# Mutating a helical minibinder against a CopG family protein

The starting design is a 75-residue minibinder that lays its second and third helices against a helical surface of its target, a CopG family ribbon-helix-helix protein from Pseudomonadota.

Target sequence: MKDKDTENKTAQFRIRLTPSEKAIVEKNASEAGVTMSEYLRRRVLGHRVMSRADEKTINELRRIGGLLKQTHNVTDGVFSRETAAALREITDAIKRVAARGDESGGEA

Starting design: SERIRRQEEIVRELRERYERLKAEGNSQEVLALLMEIAEYWASPSFAEEIKAKLFKIIKKVAKLLNEKIEEEARQ

This is the structural model for those sequences.
């Protein structure tokens, strides 16, 4: 019987991978900074798994956006049109980098 | 004043760096430039007239970042 209050991962199943498949999973897990098991769990459950490099890029872009928003509020919006344009470019960059998390390099 | 002159020199150097990255840079180098300029713009030590110049560069660098990201995705 499954207990919703437990945080332990106690259910298991086993899969077999070719050597090349295992190498791909190892690489993707390493780039994301997680174990192979955690990588597979996230992917099987339908979640994106983002590389640490891409995650860092998105975090930096969010920080830049925050700086622009905070300073904009302090200056009473004098540059509001230009600020909106810059924030749109930053938001677009975040979306483009986040789209990489869908890919796992998946173009054949 | 000496403060404004120094800050205008910083703006000039940032613009030169933008031009170099536009020609030969990758997305990570452009992101680093964007972060640096945004930090200067947010700093209270910069004069308001200098912040206006910094913001114009921010717009250009943010647009360039998207172009570089898109180019790299095609490869």
């Amino acid at each position: 019987m499954k207990d919703k209050d437990t945080e332990n991962k106690t259910a298991q199943f086993r899969i077999r991978l070719t050597p090349s498949e295992k190498a791909i999973v190892e690489k993707n897990a390493s780039e994301a900074g997680v174990t192979m098991s955690e990588y597979l769990r996230r992917r099987v459950l339908g979640h994106r798994v983002m590389s640490r490099a891409d995650e860092k890029t998105i975090n930096e872009l969010r920080r830049i956006g925050g700086l622009l928003k905070q300073t904009h509020n302090v200056t009473d919006g004098v540059f509001s049109r230009e600020t909106a344009a810059a924030l749109r470019e930053i938001t677009d960059a975040i979306k483009r980098v986040a789209a990489r998390g869908d890919e796992s390099g998946g173009e054949a | 004043s000496e403060r404004i002159r120094r800050q205008e020199e910083i703006v000039r150097e940032l613009r030169e760096r933008y031009e170099r990255l536009k020609a030969e840079g990758n997305s990570q180098e452009v992101l680093a430039l964007l972060m640096e300029i945004a930090e200067y713009w947010a700093s209270p030590s910069f004069a308001e007239e200098i912040k206006a110049k910094l913001f114009k560069i921010i717009k250009k660098v943010a647009k360039l970042l998207n172009e570089k990201i898109e180019e790299e995705a095609r490869q």

On binder helix 2, L31, L34, M35, A38, W41 and A42 cover the target from T57 to T71. Helix 3 runs from A52, beside target F79, to E70, which pairs with target R96. All structures and effects on binding here are computed rather than measured. Each mutant is made from the best design so far, called the template.

## 1. L34I

Judged against the template, L34I confers greatly diminished predicted binding. Binder L34 rests against target I64, whereas the mutant cannot be placed reliably on the target. Isoleucine is just as hydrophobic but branches nearer the backbone, which may suit both the helix and the packing less well.

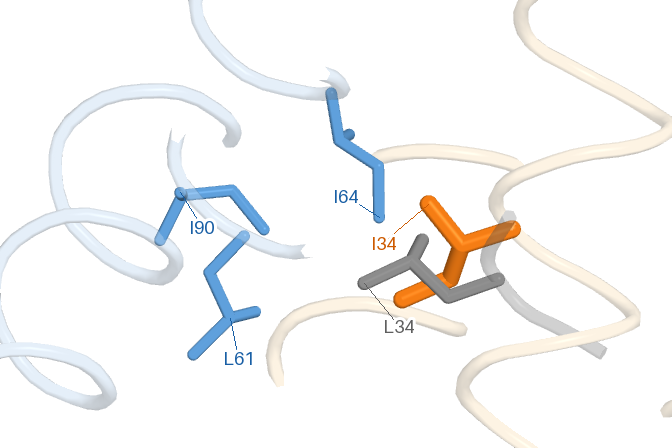
L34I beside target L61, I64 and I90, with the old side chain gray, the new one orange and target residues blue. Dashes in these pictures mark polar contacts in a single prediction; the text goes by what most predictions agree on, which may be fewer bonds.

## 2. E72K

It would seem that E72K leaves predicted affinity far lower. Binder E72 only grazes target R100, yet with lysine no convincing complex forms. Repulsion between the positive charges may contribute, since so slight a contact hardly explains the loss.

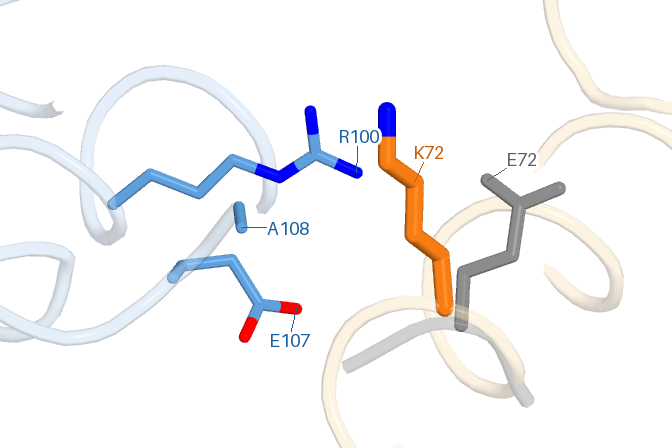
E72K with target R100, E107 and A108.

## 3. K59E

Prediction places K59E about level with the template, which is retained. Binder K59 forms a salt bridge with target E82, while glutamate merely brushes target A85. The bridge therefore appears to contribute little.

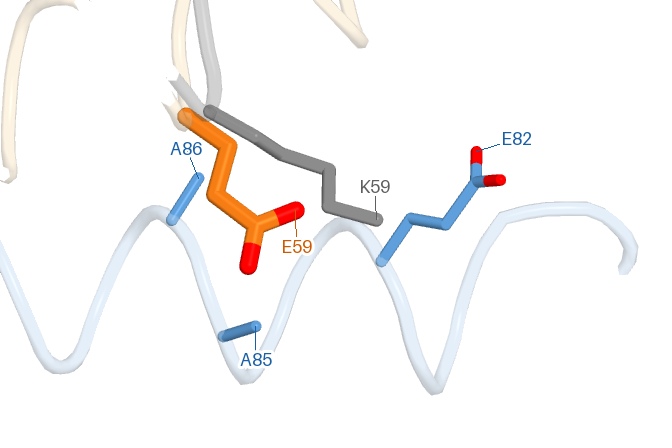
K59E with target E82, A85 and A86.

## 4. L31W

Relative to the template, L31W is predicted to weaken binding severely. Binder L31 sits against target T57 and L61, and the mutant has no dependable binding arrangement. The indole ring is probably too large for the space that leucine fills.

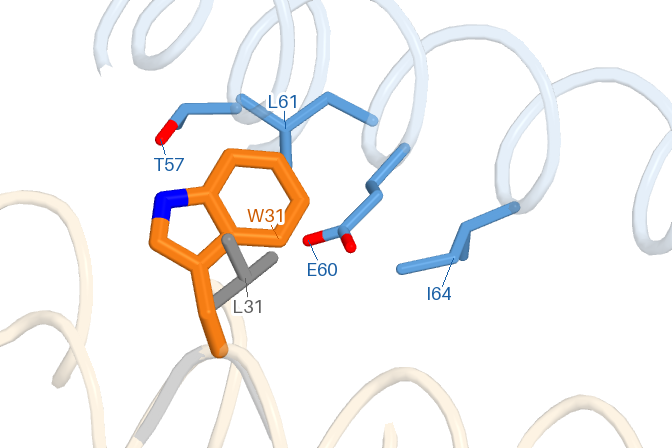
L31W laid onto the template's pose, with target T57, E60, L61 and I64.

## 5. A38F

A38F appears to leave modelled affinity much lower. The methyl group of binder A38 meets target I64, but with phenylalanine the binder's placement becomes uncertain. Alanine lets helices approach closely, and a ring here may prop them apart.

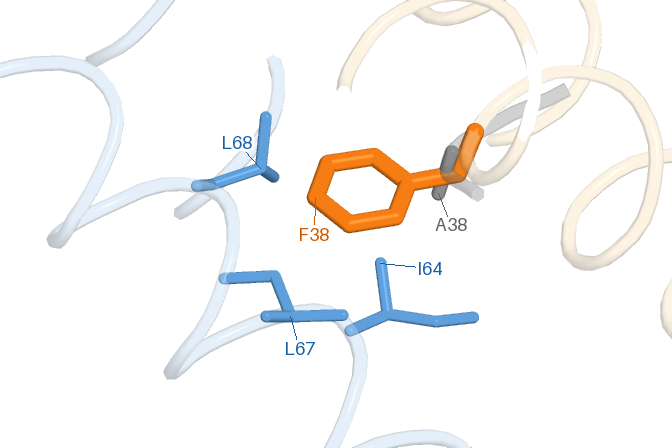
A38F with target I64, L67 and L68.

## 6. N66Q

In predicted binding, N66Q falls far below the template. Binder N66 hydrogen bonds to the target backbone at E89 and A93 and to the side chains of target E89 and R96. The mutant finds no clear fit. Glutamine keeps the amide, but its extra methylene likely carries that group out of register with its partners.

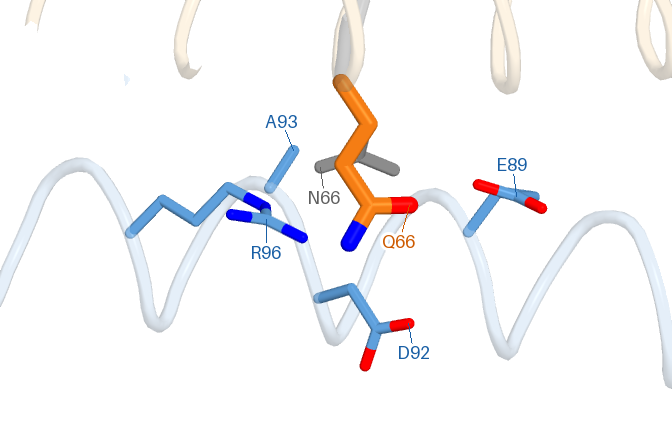
N66Q laid onto the template's pose, with target E89, D92, A93 and R96.

## 7. A62N

Compared with the template, A62N confers much poorer computed binding. Binder A62 lies against target E89, and asparagine leaves the complex poorly defined. A larger, polar group may lack both room and hydrogen bonding partners here.

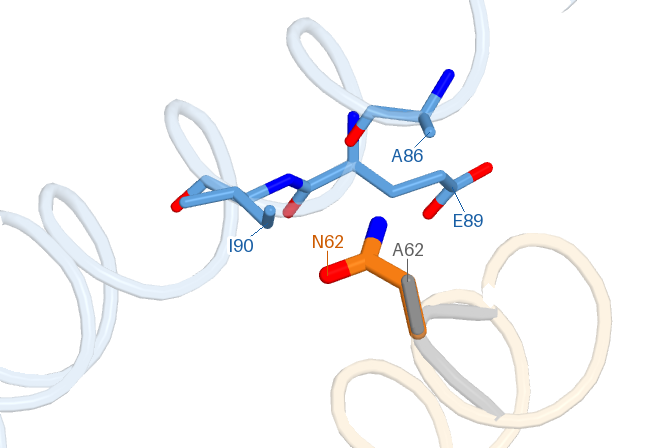
A62N laid onto the template's pose, with target A86, E89 and I90.

## 8. L31F

L31F would seem to lower predicted affinity sharply. Leucine's contacts with target T57 and L61 give way to an uncertain placement. Phenylalanine is smaller than tryptophan, so the trouble may lie in the flat, rigid shape of a ring as well as its bulk.

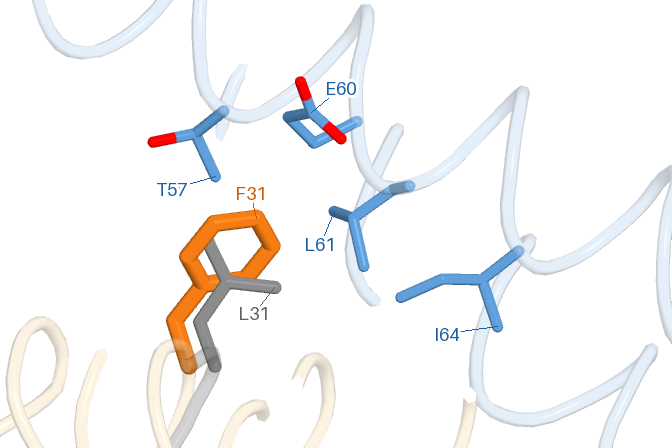
L31F with target T57, E60, L61 and I64.

## 9. A42M

Prediction ranks A42M below the template. Methionine touches target L67 just as alanine does, while binder K59 loses its salt bridge to target E82. Since K59E gives up that bridge at no evident cost, a likelier cause is that the longer side chain disturbs how the binder sits.

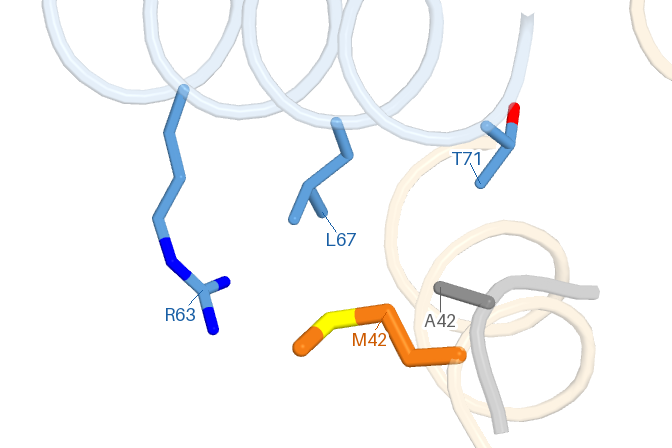
A42M with target R63, L67 and T71.

## 10. F55Y

Judged against the template, F55Y confers essentially no change in predicted binding. Binder F55 nestles among target L68, E82 and T83. Tyrosine instead meets target T75 and F79 and hydrogen bonds to T75, while binder K59 shifts from target E82 to A85. Gains and losses seem to cancel, and the starting design remains the template.

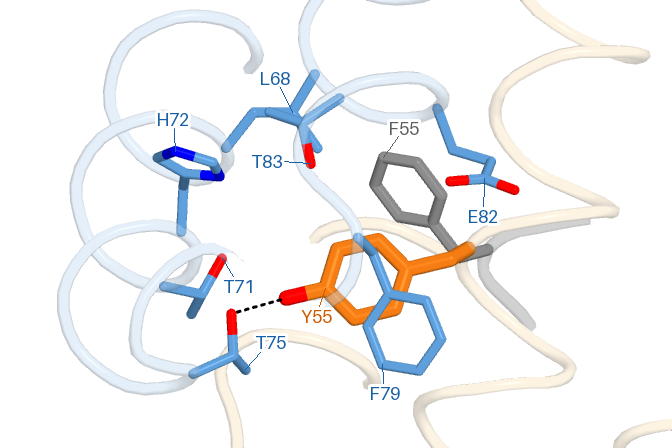
F55Y with target residues including L68, T75, F79, E82 and T83.

## 11. E48I

It would seem that E48I leaves predicted affinity higher. Binder E48 has no lasting contact with the target, whereas isoleucine lies against target F79, which binder W41 now reaches too. Covering this aromatic ring with nonpolar groups plausibly accounts for the gain, even though binder K59 parts from target E82. This mutant becomes the template.

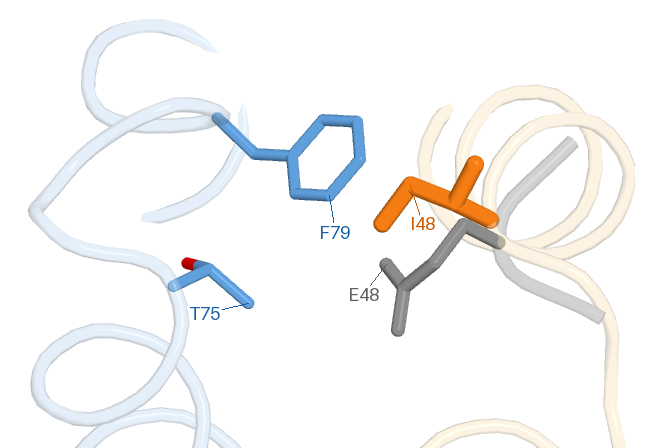
E48I with target T75 and F79.

## 12. K59I

Computed binding places K59I above the new template. Binder K59, now without its salt bridge, touches target A85, while isoleucine settles against target E82 and A86. A compact hydrophobic group probably suits the alanine methyl and the aliphatic part of the glutamate better than a flexible, charged one. K59I is carried forward with E48I.

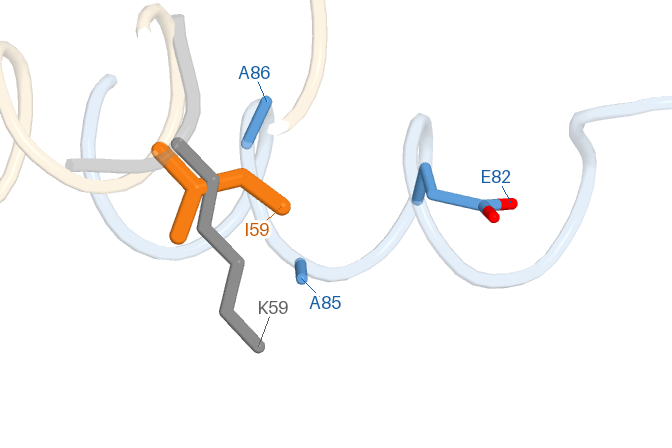
K59I with target E82, A85 and A86.

## 13. M35R

Against the template, M35R makes little difference to predicted binding and is not kept. Binder M35 spans target E60, R63 and I64, while arginine retains only the I64 contact. Its aliphatic stem may replace enough of the methionine to compensate.

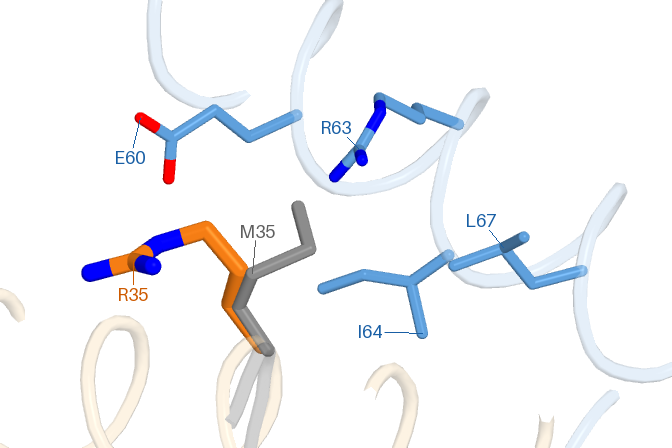
M35R with target E60, R63, I64 and L67.

## 14. I69K

I69K appears to leave expected affinity far lower. Binder I69 fits against target A93, R96 and V97, and the mutant yields no trustworthy complex. Lysine would bring a charge into a largely nonpolar patch beside an arginine, probably a poor match on both counts.

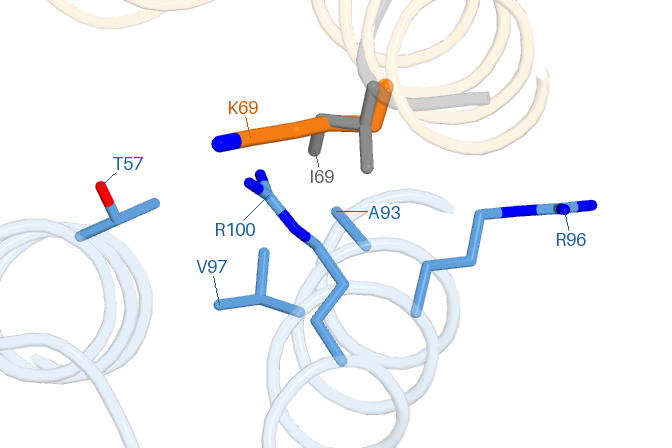
I69K with target T57, A93, R96, V97 and R100.

## 15. L34P

Prediction puts L34P far below the template. Leucine contacts target I64, but with proline the binding arrangement is unresolved. Proline lacks the backbone NH needed for helical hydrogen bonding and may distort helix 2. Together with L34I, this suggests a need for leucine's shape and its strong preference for helices.

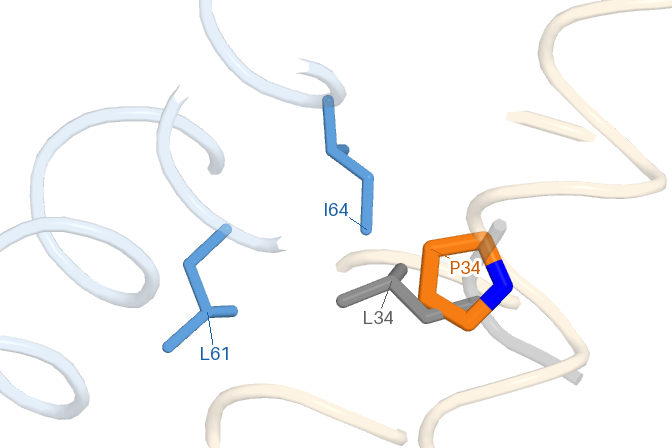
L34P laid onto the template's pose, with target L61 and I64.

## 16. L31Y

Set beside the template, L31Y confers greatly reduced modelled binding. Binder L31 here touches target T57, E60 and L61, while the tyrosine mutant has no reliable position on the target. As with tryptophan and phenylalanine, the site seems unable to accommodate a ring.

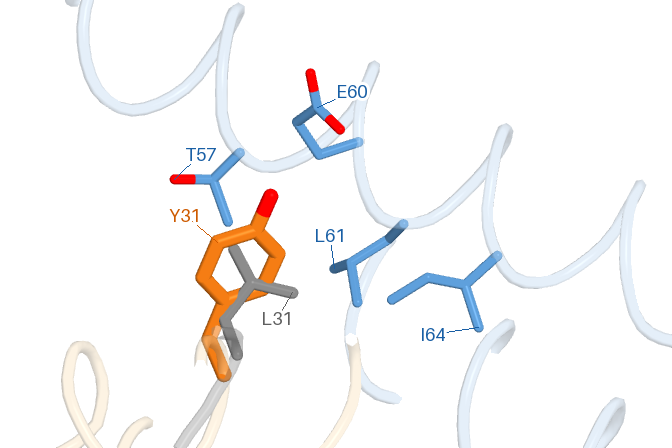
L31Y with target T57, E60, L61 and I64.

## 17. I59L

It would seem that I59L leaves predicted affinity about where it was. Leucine contacts target A85 in place of E82 and A86, and binder K51 loses touch with target F79. Either branched hydrophobic residue appears to serve, and the template keeps I59.

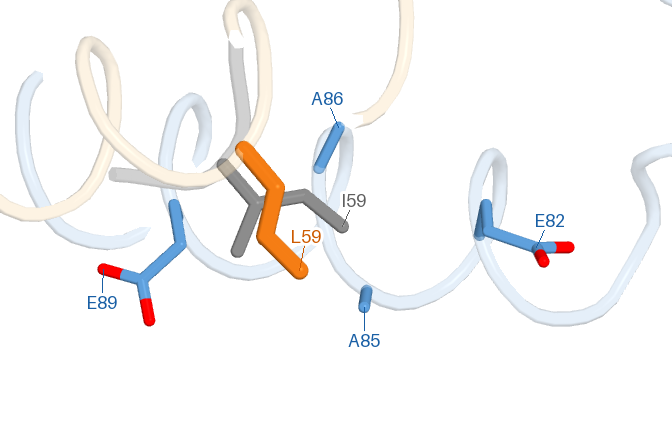
I59L with target E82, A85, A86 and E89.

## 18. W41I

In computed binding, W41I ranks above the template. Isoleucine keeps tryptophan's contacts with target L68 and T71 but gives up F79. Binder A38 gains target L67, and two contacts of the starting design that are absent from the template return: binder A38 with target I64, and binder A42 with target L67. The smaller side chain may let helix 2 settle closer. W41I joins the template.

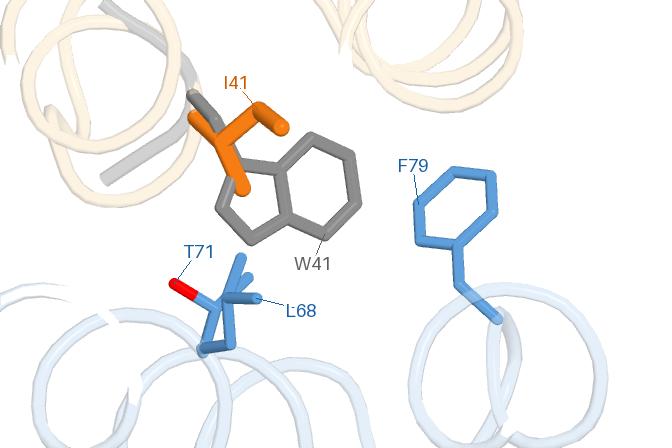
W41I with target L68, T71 and F79.

## 19. K63I

Judged against the template, K63I confers no appreciable change in predicted binding and is not adopted. Lysine and isoleucine both lean on target E89, suggesting that a positive charge adds little at this position.

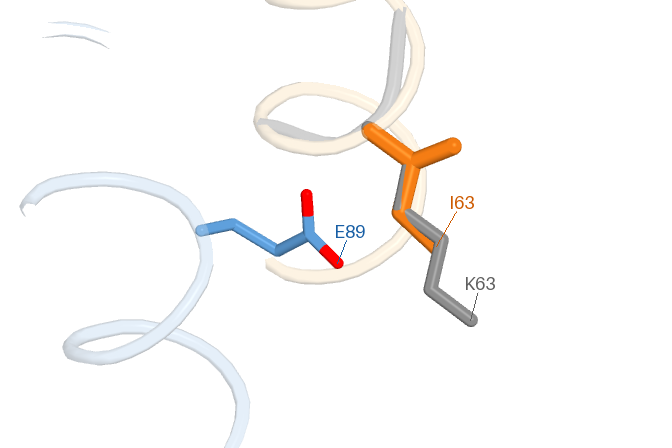
K63I with target E89.

## The final design

The best design is W41I+E48I+K59I, which has a confidently modelled interface and is predicted to bind far better than the start.

Final sequence: SERIRRQEEIVRELRERYERLKAEGNSQEVLALLMEIAEYIASPSFAIEIKAKLFKIIIKVAKLLNEKIEEEARQ

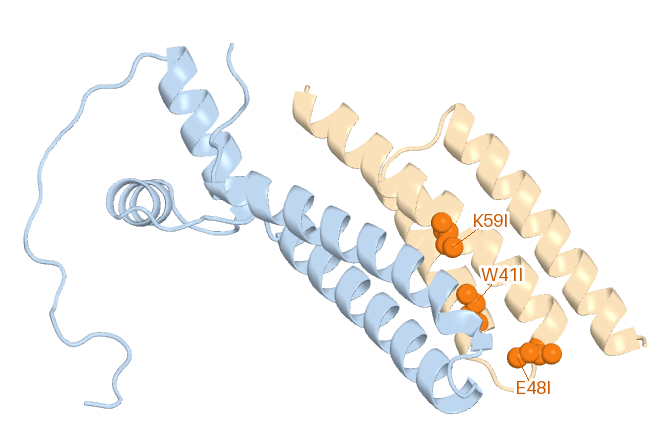
The whole final complex, with the target pale blue, the binder pale orange and the side chains changed by W41I+E48I+K59I as orange spheres.

## What the target wants from a binder

Along binder helix 2, the predictions favor nonpolar side chains of modest size facing target L61, I64, L67 and L68. That means leucine at 31 and 34, alanine at 38 and 42, and isoleucine rather than tryptophan at 41. They disfavor aromatic rings at 31 and 38, isoleucine or proline at 34, and methionine at 42.

Along helix 3, they favor isoleucine at 48 to cover target F79, isoleucine or leucine at 59, and isoleucine at 69 against target A93 and V97. Alanine is preferred to asparagine at 62. Binder N66 appears to be a polar anchor whose length matters, since even glutamine is poorly tolerated.

The predicted effect of charge depends on position. Lysine is best avoided at binder 69 and 72, near target R96 and R100, which form salt bridges with binder E70 and E72 in the final model. By contrast, arginine at 35 and isoleucine at 63 make little difference, as does tyrosine at 55. Overall, the predictions favor a close hydrophobic fit, with small residues kept where the helices approach most nearly.